# Varying a minibinder against hydroxyacylglutathione hydrolase

The target is hydroxyacylglutathione hydrolase.

Target sequence: MRVERLVINEMGTNCYIVSGEDGGAVVIDPGGPLEPIEDYLQKQGLVVRAILLTHGHADHLAGLEALRERTGAPVYVHEADAEMLTDPARNLSAFMGRPVICRPADHRLKDGDVLEVGGLMVKVLHTPGHTPGGVCLDIAPQGAFIHPRVVFTGDTLFAGSIGRTDFPGGSYETLLASIRRALLPYEDDTVIYPGHEEDSTIGDERRFNPFLQDEEGLR

Starting binder: GPSFASLDGYDQRLTLHLFDLLKKLVKEAARLEAASGEGTSDEDKAELERMKKFTRENLIKLMKKINPEGVPADVNDLTLPELVDVVQAMIDQ

Backbone model:
């Protein structure tokens, strides 16, 4: 299994291209122009089998329609964020000067969904708090017994930080509860791939993430 | 130019809170390092180094959030207490 990270826009959003050995791939959070994504797909001989959104903010989906049209791949988003794709006020693009309007997702995800796509097994973890429909994606090669554990955390958990909770639909308490419930039970060497900045491990974040050690909370 | 004062109100509160928590990690790392010696296990020494590395990386990221152009050219040579002093100065302007 291969993970390619593209810093795809001026907001520093990470787009991920995840591929198995059979030439299938998934694209996570295509938040910018199509060209870097296509360049990688062509160089590696990859076919996009699904487009997965960690949440419905515009910087994670700004290139969605171009990629969808080029590839024909189905689009997945958690049901609680689904209306953000079609509504620039809800995805916050209306307030950022360049409205982003997409067609509805092809599939609405729920907590615990498992997708077999692109030679990959994708497990959906509902982690609300940054948005109502934020998810983390646990991805492994399909049919592998031994594999590195990786989780794509969107804007739920970062290296040394957590997602903002002050936008509409956000909740600090909900986000921390989501992280503790869905992510902290993973093994220490589990790699996290966040929506912004560098990767980390669950072990480091459990032990050292300041927000997870804080008993008093953000005032 | 970019500064602590130019961050929005939520980012200011987040920055101050994160900085307070990181300062606690610096104090803890210093305490553990001072208590470390020949009797300290290799595992405990490795854990301390992971803690110091994590803390360093996050102090530098905090500098970049406040003002990317204000990050010292020799930032990778600074000690944890020196990194704290840089962040404090950036917050105080």
């Amino acid at each position: 299994m291969r993970v390619e990270r593209l810093v795809i826009n001026e907001m520093g959003t990470n787009c991920y291209i995840v591929s198995g050995e059979d030439g299938g791939a998934v694209v996570i959070d295509p938040g910018g122009p199509l060209e870097p994504i296509e360049d990688y797909l062509q160089k590696q001989g990859l076919v996009v089998r699904a487009i997965l959104l960690t949440h419905g903010h515009a910087d994670h989906l700004a290139g969605l329609e171009a990629l969808r049209e080029r590839t024909g791949a189905p689009v997945y988003v958690h049901e609680a964020d689904a209306e953000m794709l079609t509504d620039p006020a809800r995805n916050l693009s209306a307030f950022m000067g360049r409205p982003v309007i997409c067609r509805p997702a092809d599939h609405r995800l729920k907590d615990g969904d498992v997708l077999e796509v692109g030679g990959l097994m994708v497990k959906v973890l509902h982690t609300p708090g940054h948005t109502p429909g934020g998810v983390c994606l646990d991805i492994a090669p399909q049919g592998a017994f031994i594999h590195p554990r990786v989780v794509f955390t969107g804007d739920t958990l970062f290296a040394g930080s957590i997602g903002r909770t002050d936008f509409p639909g956000g909740s600090y308490e909900t986000l921390l509860a989501s992280i503790r419930r869905a992510l902290l039970p993973y093994e220490d060497d589990t790699v996290i791939y966040p929506g912004h900045e560098e990767d980390s491990t669950i072990g480091d974040e459990r032990r050292f993430n300041p927000f997870l050690q804080d008993e008093e909370g953000l005032r | 130019g970019p500064s602590f004062a130019s961050l929005d109100g939520y980012d200011q509160r987040l920055t101050l809170h994160l900085f307070d928590l990181l300062k606690k990690l610096v104090k803890e790392a210093a305490r553990l390092e001072a208590a470390s010696g020949e009797g300290t296990s290799d595992e405990d020494k490795a854990e301390l180094e992971r803690m110091k590395k994590f803390t360093r990386e996050n102090l530098i990221k905090l500098m970049k959030k406040i003002n990317p152009e204000g990050v010292p050219a020799d930032v990778n040579d600074l000690t944890l207490p020196e990194l704290v002093d840089v962040v404090q100065a950036m917050i105080d302007q």

Every structure here is predicted, and every change in binding is a computer model's judgment of that structure rather than a measurement.

1. Replacing E with W at position 47, in the binder's second helix, makes the modelled interface deteriorate. In the parent, meaning the best design so far, E47 lies against the target's R207 and forms a salt bridge with it. Tryptophan has no negative charge to offer, which may explain the loss, though the variant cannot be placed reliably on the target. E47 stays.

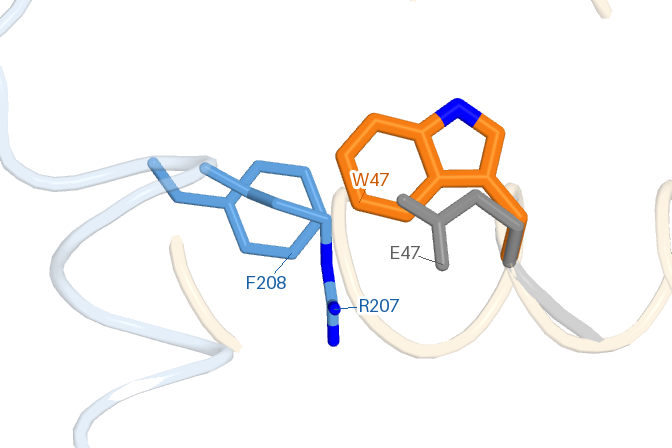
E to W at position 47, overlaid on the parent's pose near target R207 and F208, with the old side chain gray, the new one orange and target residues blue. These views use one predicted model apiece and draw its polar contacts as dashes; the discussion ignores those that don't recur across predictions.

2. With K to V at position 61, farther along the same helix, the modelled interface deteriorates. The lysine forms salt bridges with target E197 and E198 and a hydrogen bond to the backbone of target A159. The variant's pose is uncertain, but a short, uncharged valine presumably cannot serve this acidic patch. The parent keeps its lysine.

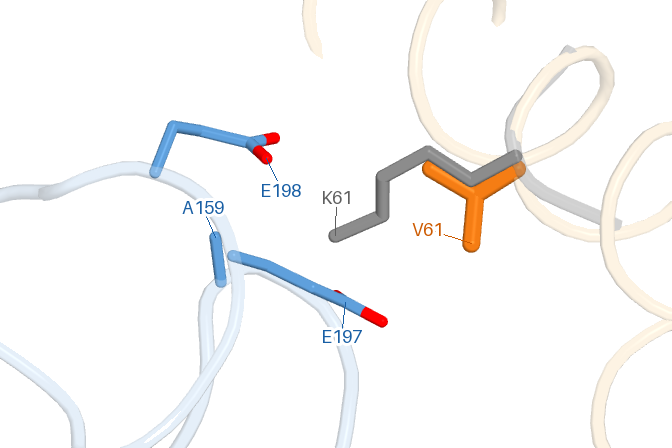
K to V at position 61, overlaid on the parent's pose beside target A159, E197 and E198.

3. This variant combines Y to N at position 10, R to D at position 13 and E to F at position 47, and the modelled interface deteriorates. In the parent's first helix, Y10 rests against target R164, D166 and L218, while R13 hydrogen-bonds to the backbone of target R219. E47 supplies the salt bridge to target R207. No dependable pose emerges, and the blame cannot be divided among the replacements. None is kept.

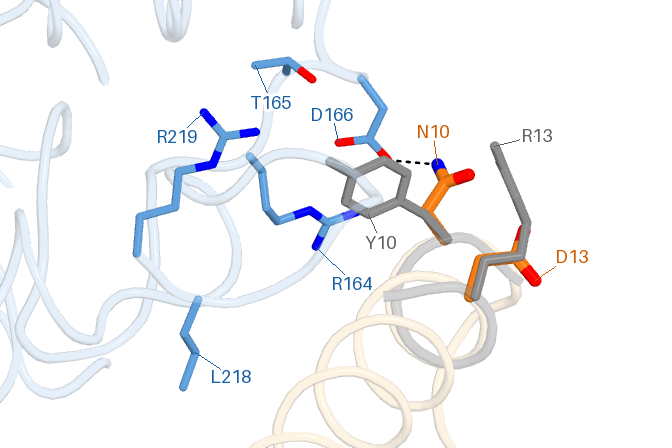
Y to N at position 10 and R to D at position 13, with target R164, T165, D166, L218 and R219.

4. L to A at position 21, in the first helix, improves the modelled interface greatly. Leucine touches target P210 and D214, whereas alanine touches only P210. Binder L25 now meets target F208, although the binder's H17, L22 and F54 lose contacts with target D214, P210 and N209, respectively. The contacts alone do not explain so large a gain, but a smaller side chain may let the helix settle more comfortably. This variant becomes the parent.

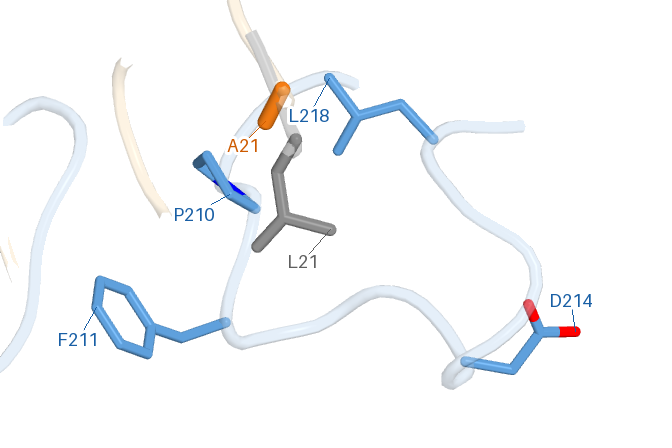
L to A at position 21, with target P210, F211, D214 and L218.

5. One helical turn away, L to W at position 25 leaves the modelled interface about the same. Tryptophan keeps leucine's contact with target F208 and adds a hydrogen bond to that residue's backbone, while binder F54 loses touch with target D204. The gain and loss may offset each other. There appears to be room for a large ring here, but L25 stays.

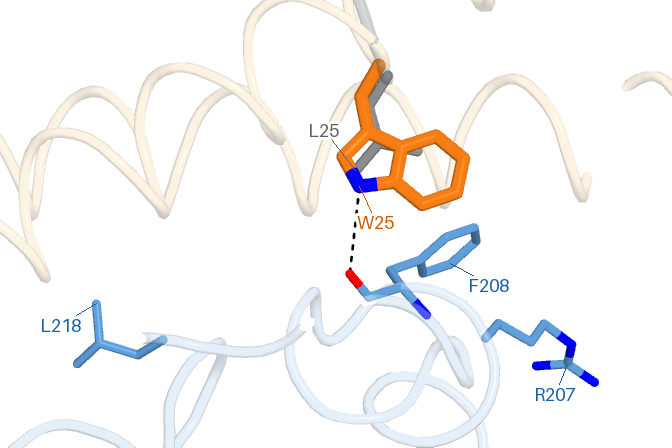
L to W at position 25, with target R207, F208 and L218.

6. When F becomes D at position 54, in the second helix, the modelled interface deteriorates sharply. The parent's ring nestles against target G160, D204 and F208. The variant has no trustworthy pose, but aspartate removes a broad nonpolar surface and would bring a negative charge close to target D204 and E205. Either effect could be costly, and the replacement is dropped.

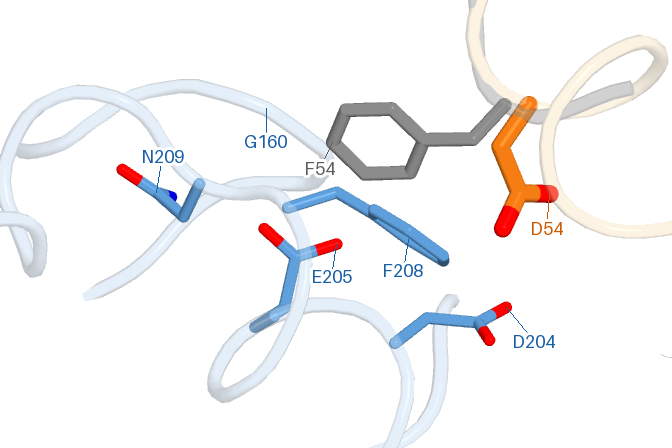
F to D at position 54, overlaid on the parent's pose among target G160, D204, E205, F208 and N209.

7. D to E at position 8, in the loop before the binder's first helix, causes a large deterioration in the modelled interface. D8 forms a salt bridge with target R164. Glutamate has the same charge and is just one carbon longer, yet the model cannot settle on a placement for this variant. That suggests side-chain length or loop geometry matters as well as charge. D8 is retained.

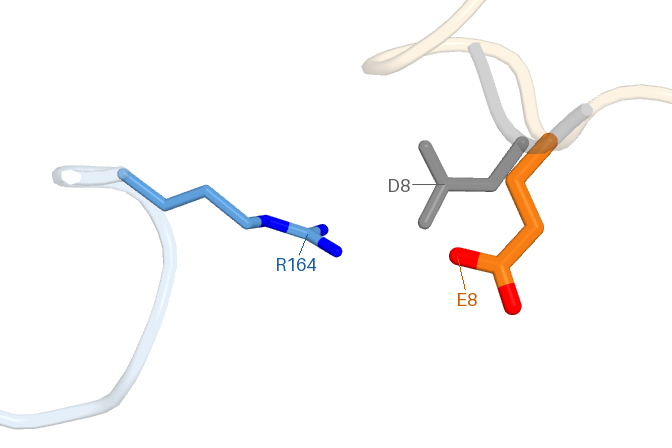
D to E at position 8, with target R164.

8. After D to Y at position 8, the modelled interface deteriorates severely. The salt bridge to target R164 disappears and the binder shifts, with tyrosine touching target M11 and M96 and hydrogen-bonding to the backbone of target L92. Binder F4 and L7 gain contacts too, but binder Y10 leaves target R164 and D166, and binder L25 leaves target F208. The new contacts apparently cannot make up for the old arrangement, so the parent stands.

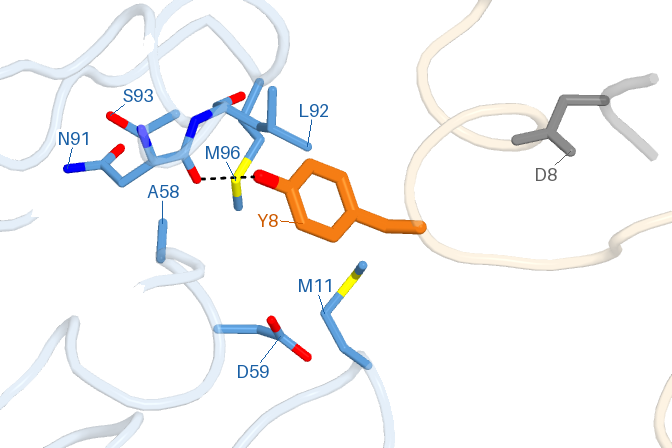
D to Y at position 8, with the parent overlaid on the variant's pose near target residues including M11, L92 and M96.

9. Replacing Y with A at position 10 makes the modelled interface deteriorate greatly. The tyrosine lies against R164 and D166 in a target loop, and alanine's methyl group could cover little of that surface. Where the variant sits is unclear, but the result suggests that the ring helps anchor this end of the first helix. Y10 stays.

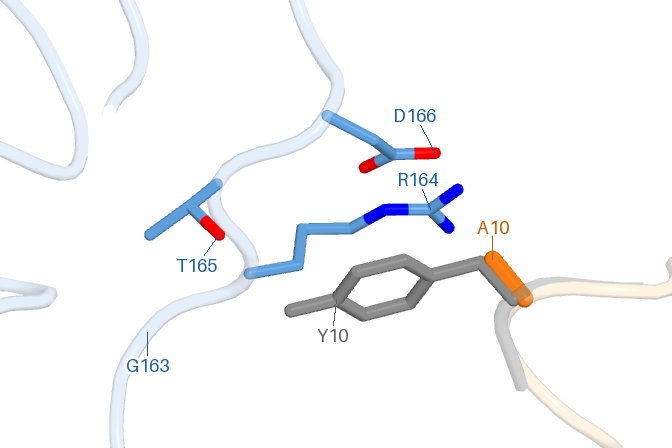
Y to A at position 10, overlaid on the parent's pose beside target G163, R164, T165 and D166.

10. The modelled interface deteriorates steeply with M to W at position 51, in the second helix. Methionine's flexible, nonpolar chain fits against target F208. Tryptophan is also hydrophobic, but its rigid double ring may be too bulky for the space, an idea that cannot be checked without a reliable pose. The parent keeps M51.

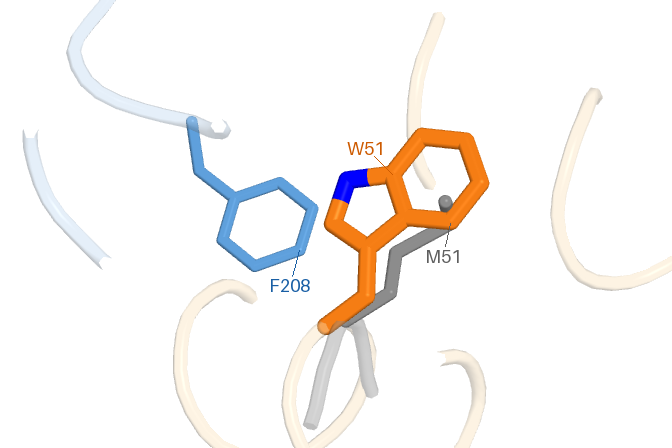
M to W at position 51, overlaid on the parent's pose next to target F208.

11. F to Y at position 54 brings a large improvement in the modelled interface. The ring still meets target D204 and F208 and now lies against E205 as well. Tyrosine also hydrogen-bonds to target E205 and to the backbones of target G160 and N209. In this parent, the added hydroxyl seems to satisfy nearby polar groups without sacrificing the ring's fit. Y54 is carried forward.

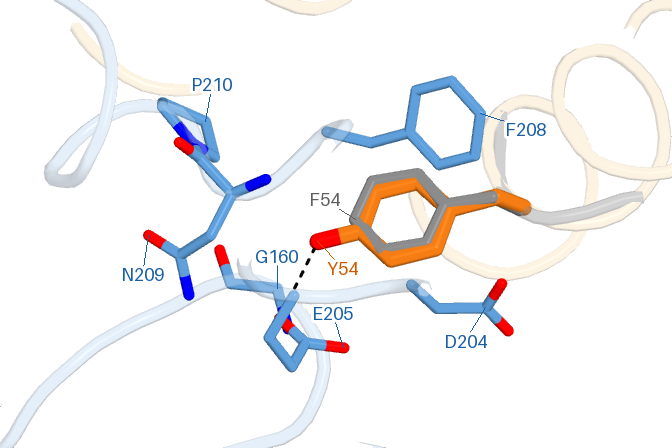
F to Y at position 54, with target G160, D204, E205, F208, N209 and P210.

12. With D to W at position 11, in the first helix, the modelled interface deteriorates. The aspartate only grazes target R164 in the parent, and tryptophan finds no consistent partner on the target. Even a loosely placed negative charge may help beside that arginine, since charges attract without close contact. D11 remains.

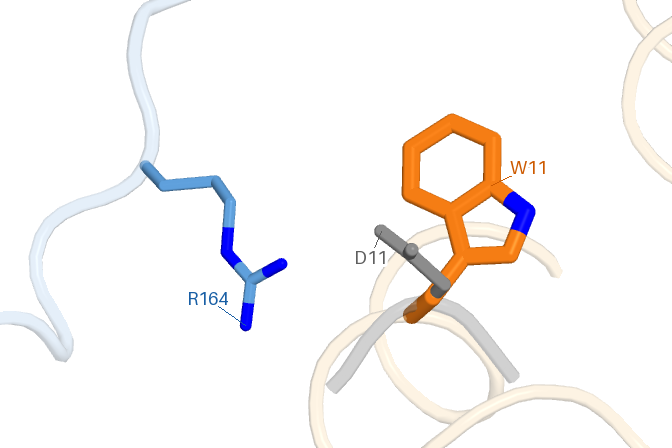
D to W at position 11, with target R164.

13. Changing R to K at position 13 leaves the modelled interface essentially unchanged. Arginine just brushes target L218, while lysine rests against it more fully. Both side chains are long and positively charged, and the model seems indifferent to the closer contact. The parent retains R13.

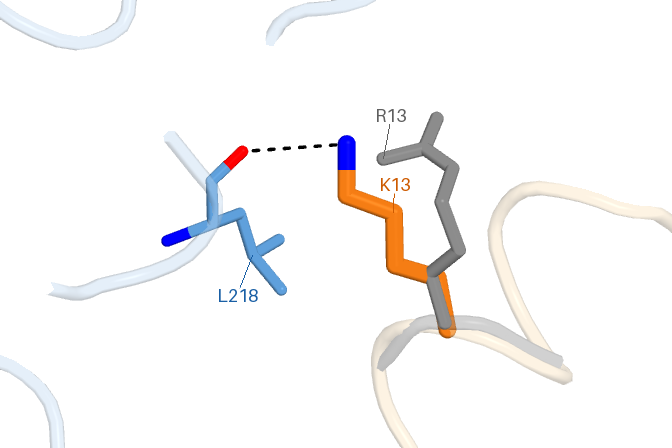
R to K at position 13, with target L218.

14. When L becomes Q at position 18, in the first helix, the modelled interface improves. Glutamine preserves leucine's contacts with target P210 and F211 and adds a hydrogen bond to the backbone of target G160. Elsewhere, binder Y10 gains hydrogen bonds to target T165, and binder H17 gains one to the backbone of target P210 while losing contact with G217. An amide plausibly suits this spot, where nonpolar side chains border accessible backbone. Q18 joins the parent.

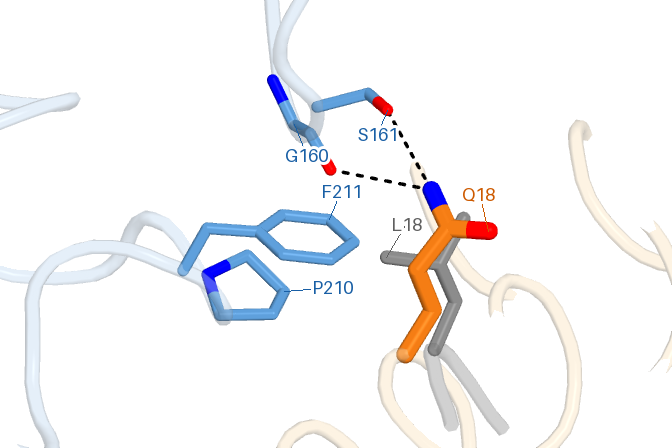
L to Q at position 18, with target G160, S161, P210 and F211.

15. Together, L to V at position 14, L to Y at position 22 and K to R at position 61 improve the modelled interface. V14 maintains the contact with target F211. Where L22 has no stable partner, Y22 reaches target P210 and hydrogen-bonds to the backbone of target G160. R61 keeps the salt bridges to target E197 and E198 but gives up the bond to A159. The binder's Y10 and Y54 each lose a hydrogen bond, to target T165 and N209 respectively, and its Q18 parts from target P210. Y22 is a plausible contributor, but no replacement is tested alone. All three are kept.

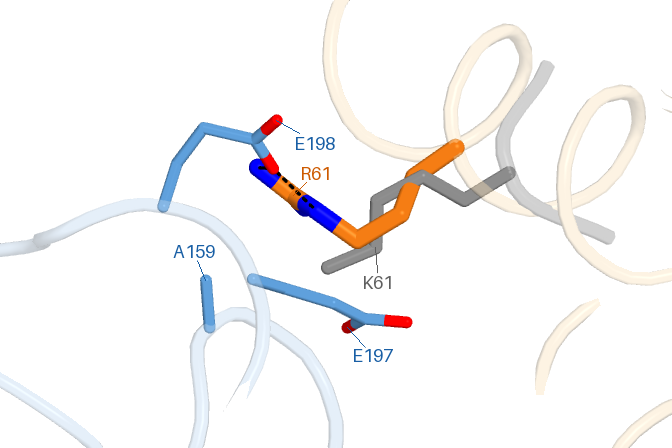
K to R at position 61, with target A159, E197 and E198.

16. With Y to F at position 54, the modelled interface holds roughly steady. Phenylalanine still touches target D204 and F208 but loses the hydrogen bonds to target G160 and E205, while binder R50 gains contact with target R207. The hydroxyl that helps so much in variant 11 now seems dispensable, perhaps because binder Q18 and Y22 also bond to target G160. A replacement's value can depend on its neighbors. Y54 stays.

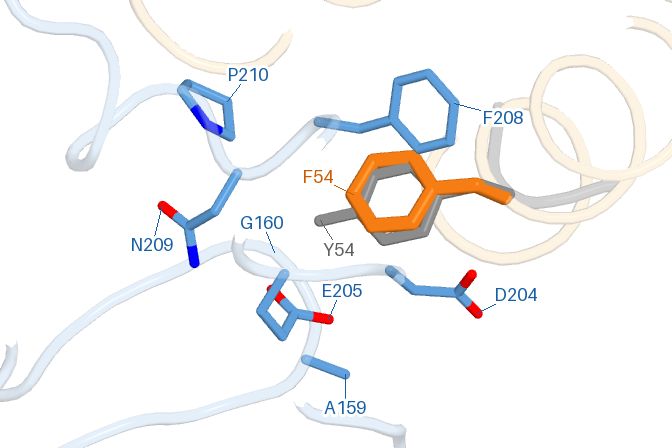
Y to F at position 54, with target residues including G160, D204, E205 and F208.

The best design overall is variant 15, whose modelled interface is greatly improved over the start. It carries V14, Q18, A21, Y22, Y54 and R61.

Its sequence is: GPSFASLDGYDQRVTLHQFDAYKKLVKEAARLEAASGEGTSDEDKAELERMKKYTRENLIRLMKKINPEGVPADVNDLTLPELVDVVQAMIDQ

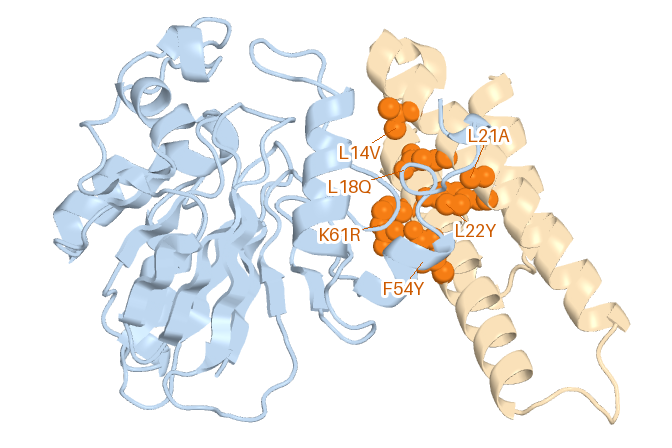
The whole final complex, with the target pale blue, the binder pale orange and side chains that differ from the start as orange spheres.

The predictions favor a binder that covers the target's F208, P210 and F211 with well-sized side chains. That means a small alanine at binder position 21, a flexible methionine at 51 and an aromatic ring at 54, supported by nonpolar residues at 14 and 25 and by H17. They also favor hydrogen bonds to the backbone of target G160, offered here by binder Q18, Y22 and Y54, though the hydroxyl at 54 appears optional in the final design.

Around that center, the predictions favor matched charges: aspartates at binder positions 8 and 11 for target R164, with the binder's Y10 ring alongside, glutamate at 47 for target R207, and lysine or arginine at 61 for target E197 and E198. They argue against removing those charges, lengthening the side chain at 8, trimming away the ring at 10, putting tryptophan at 51 or placing aspartate at 54.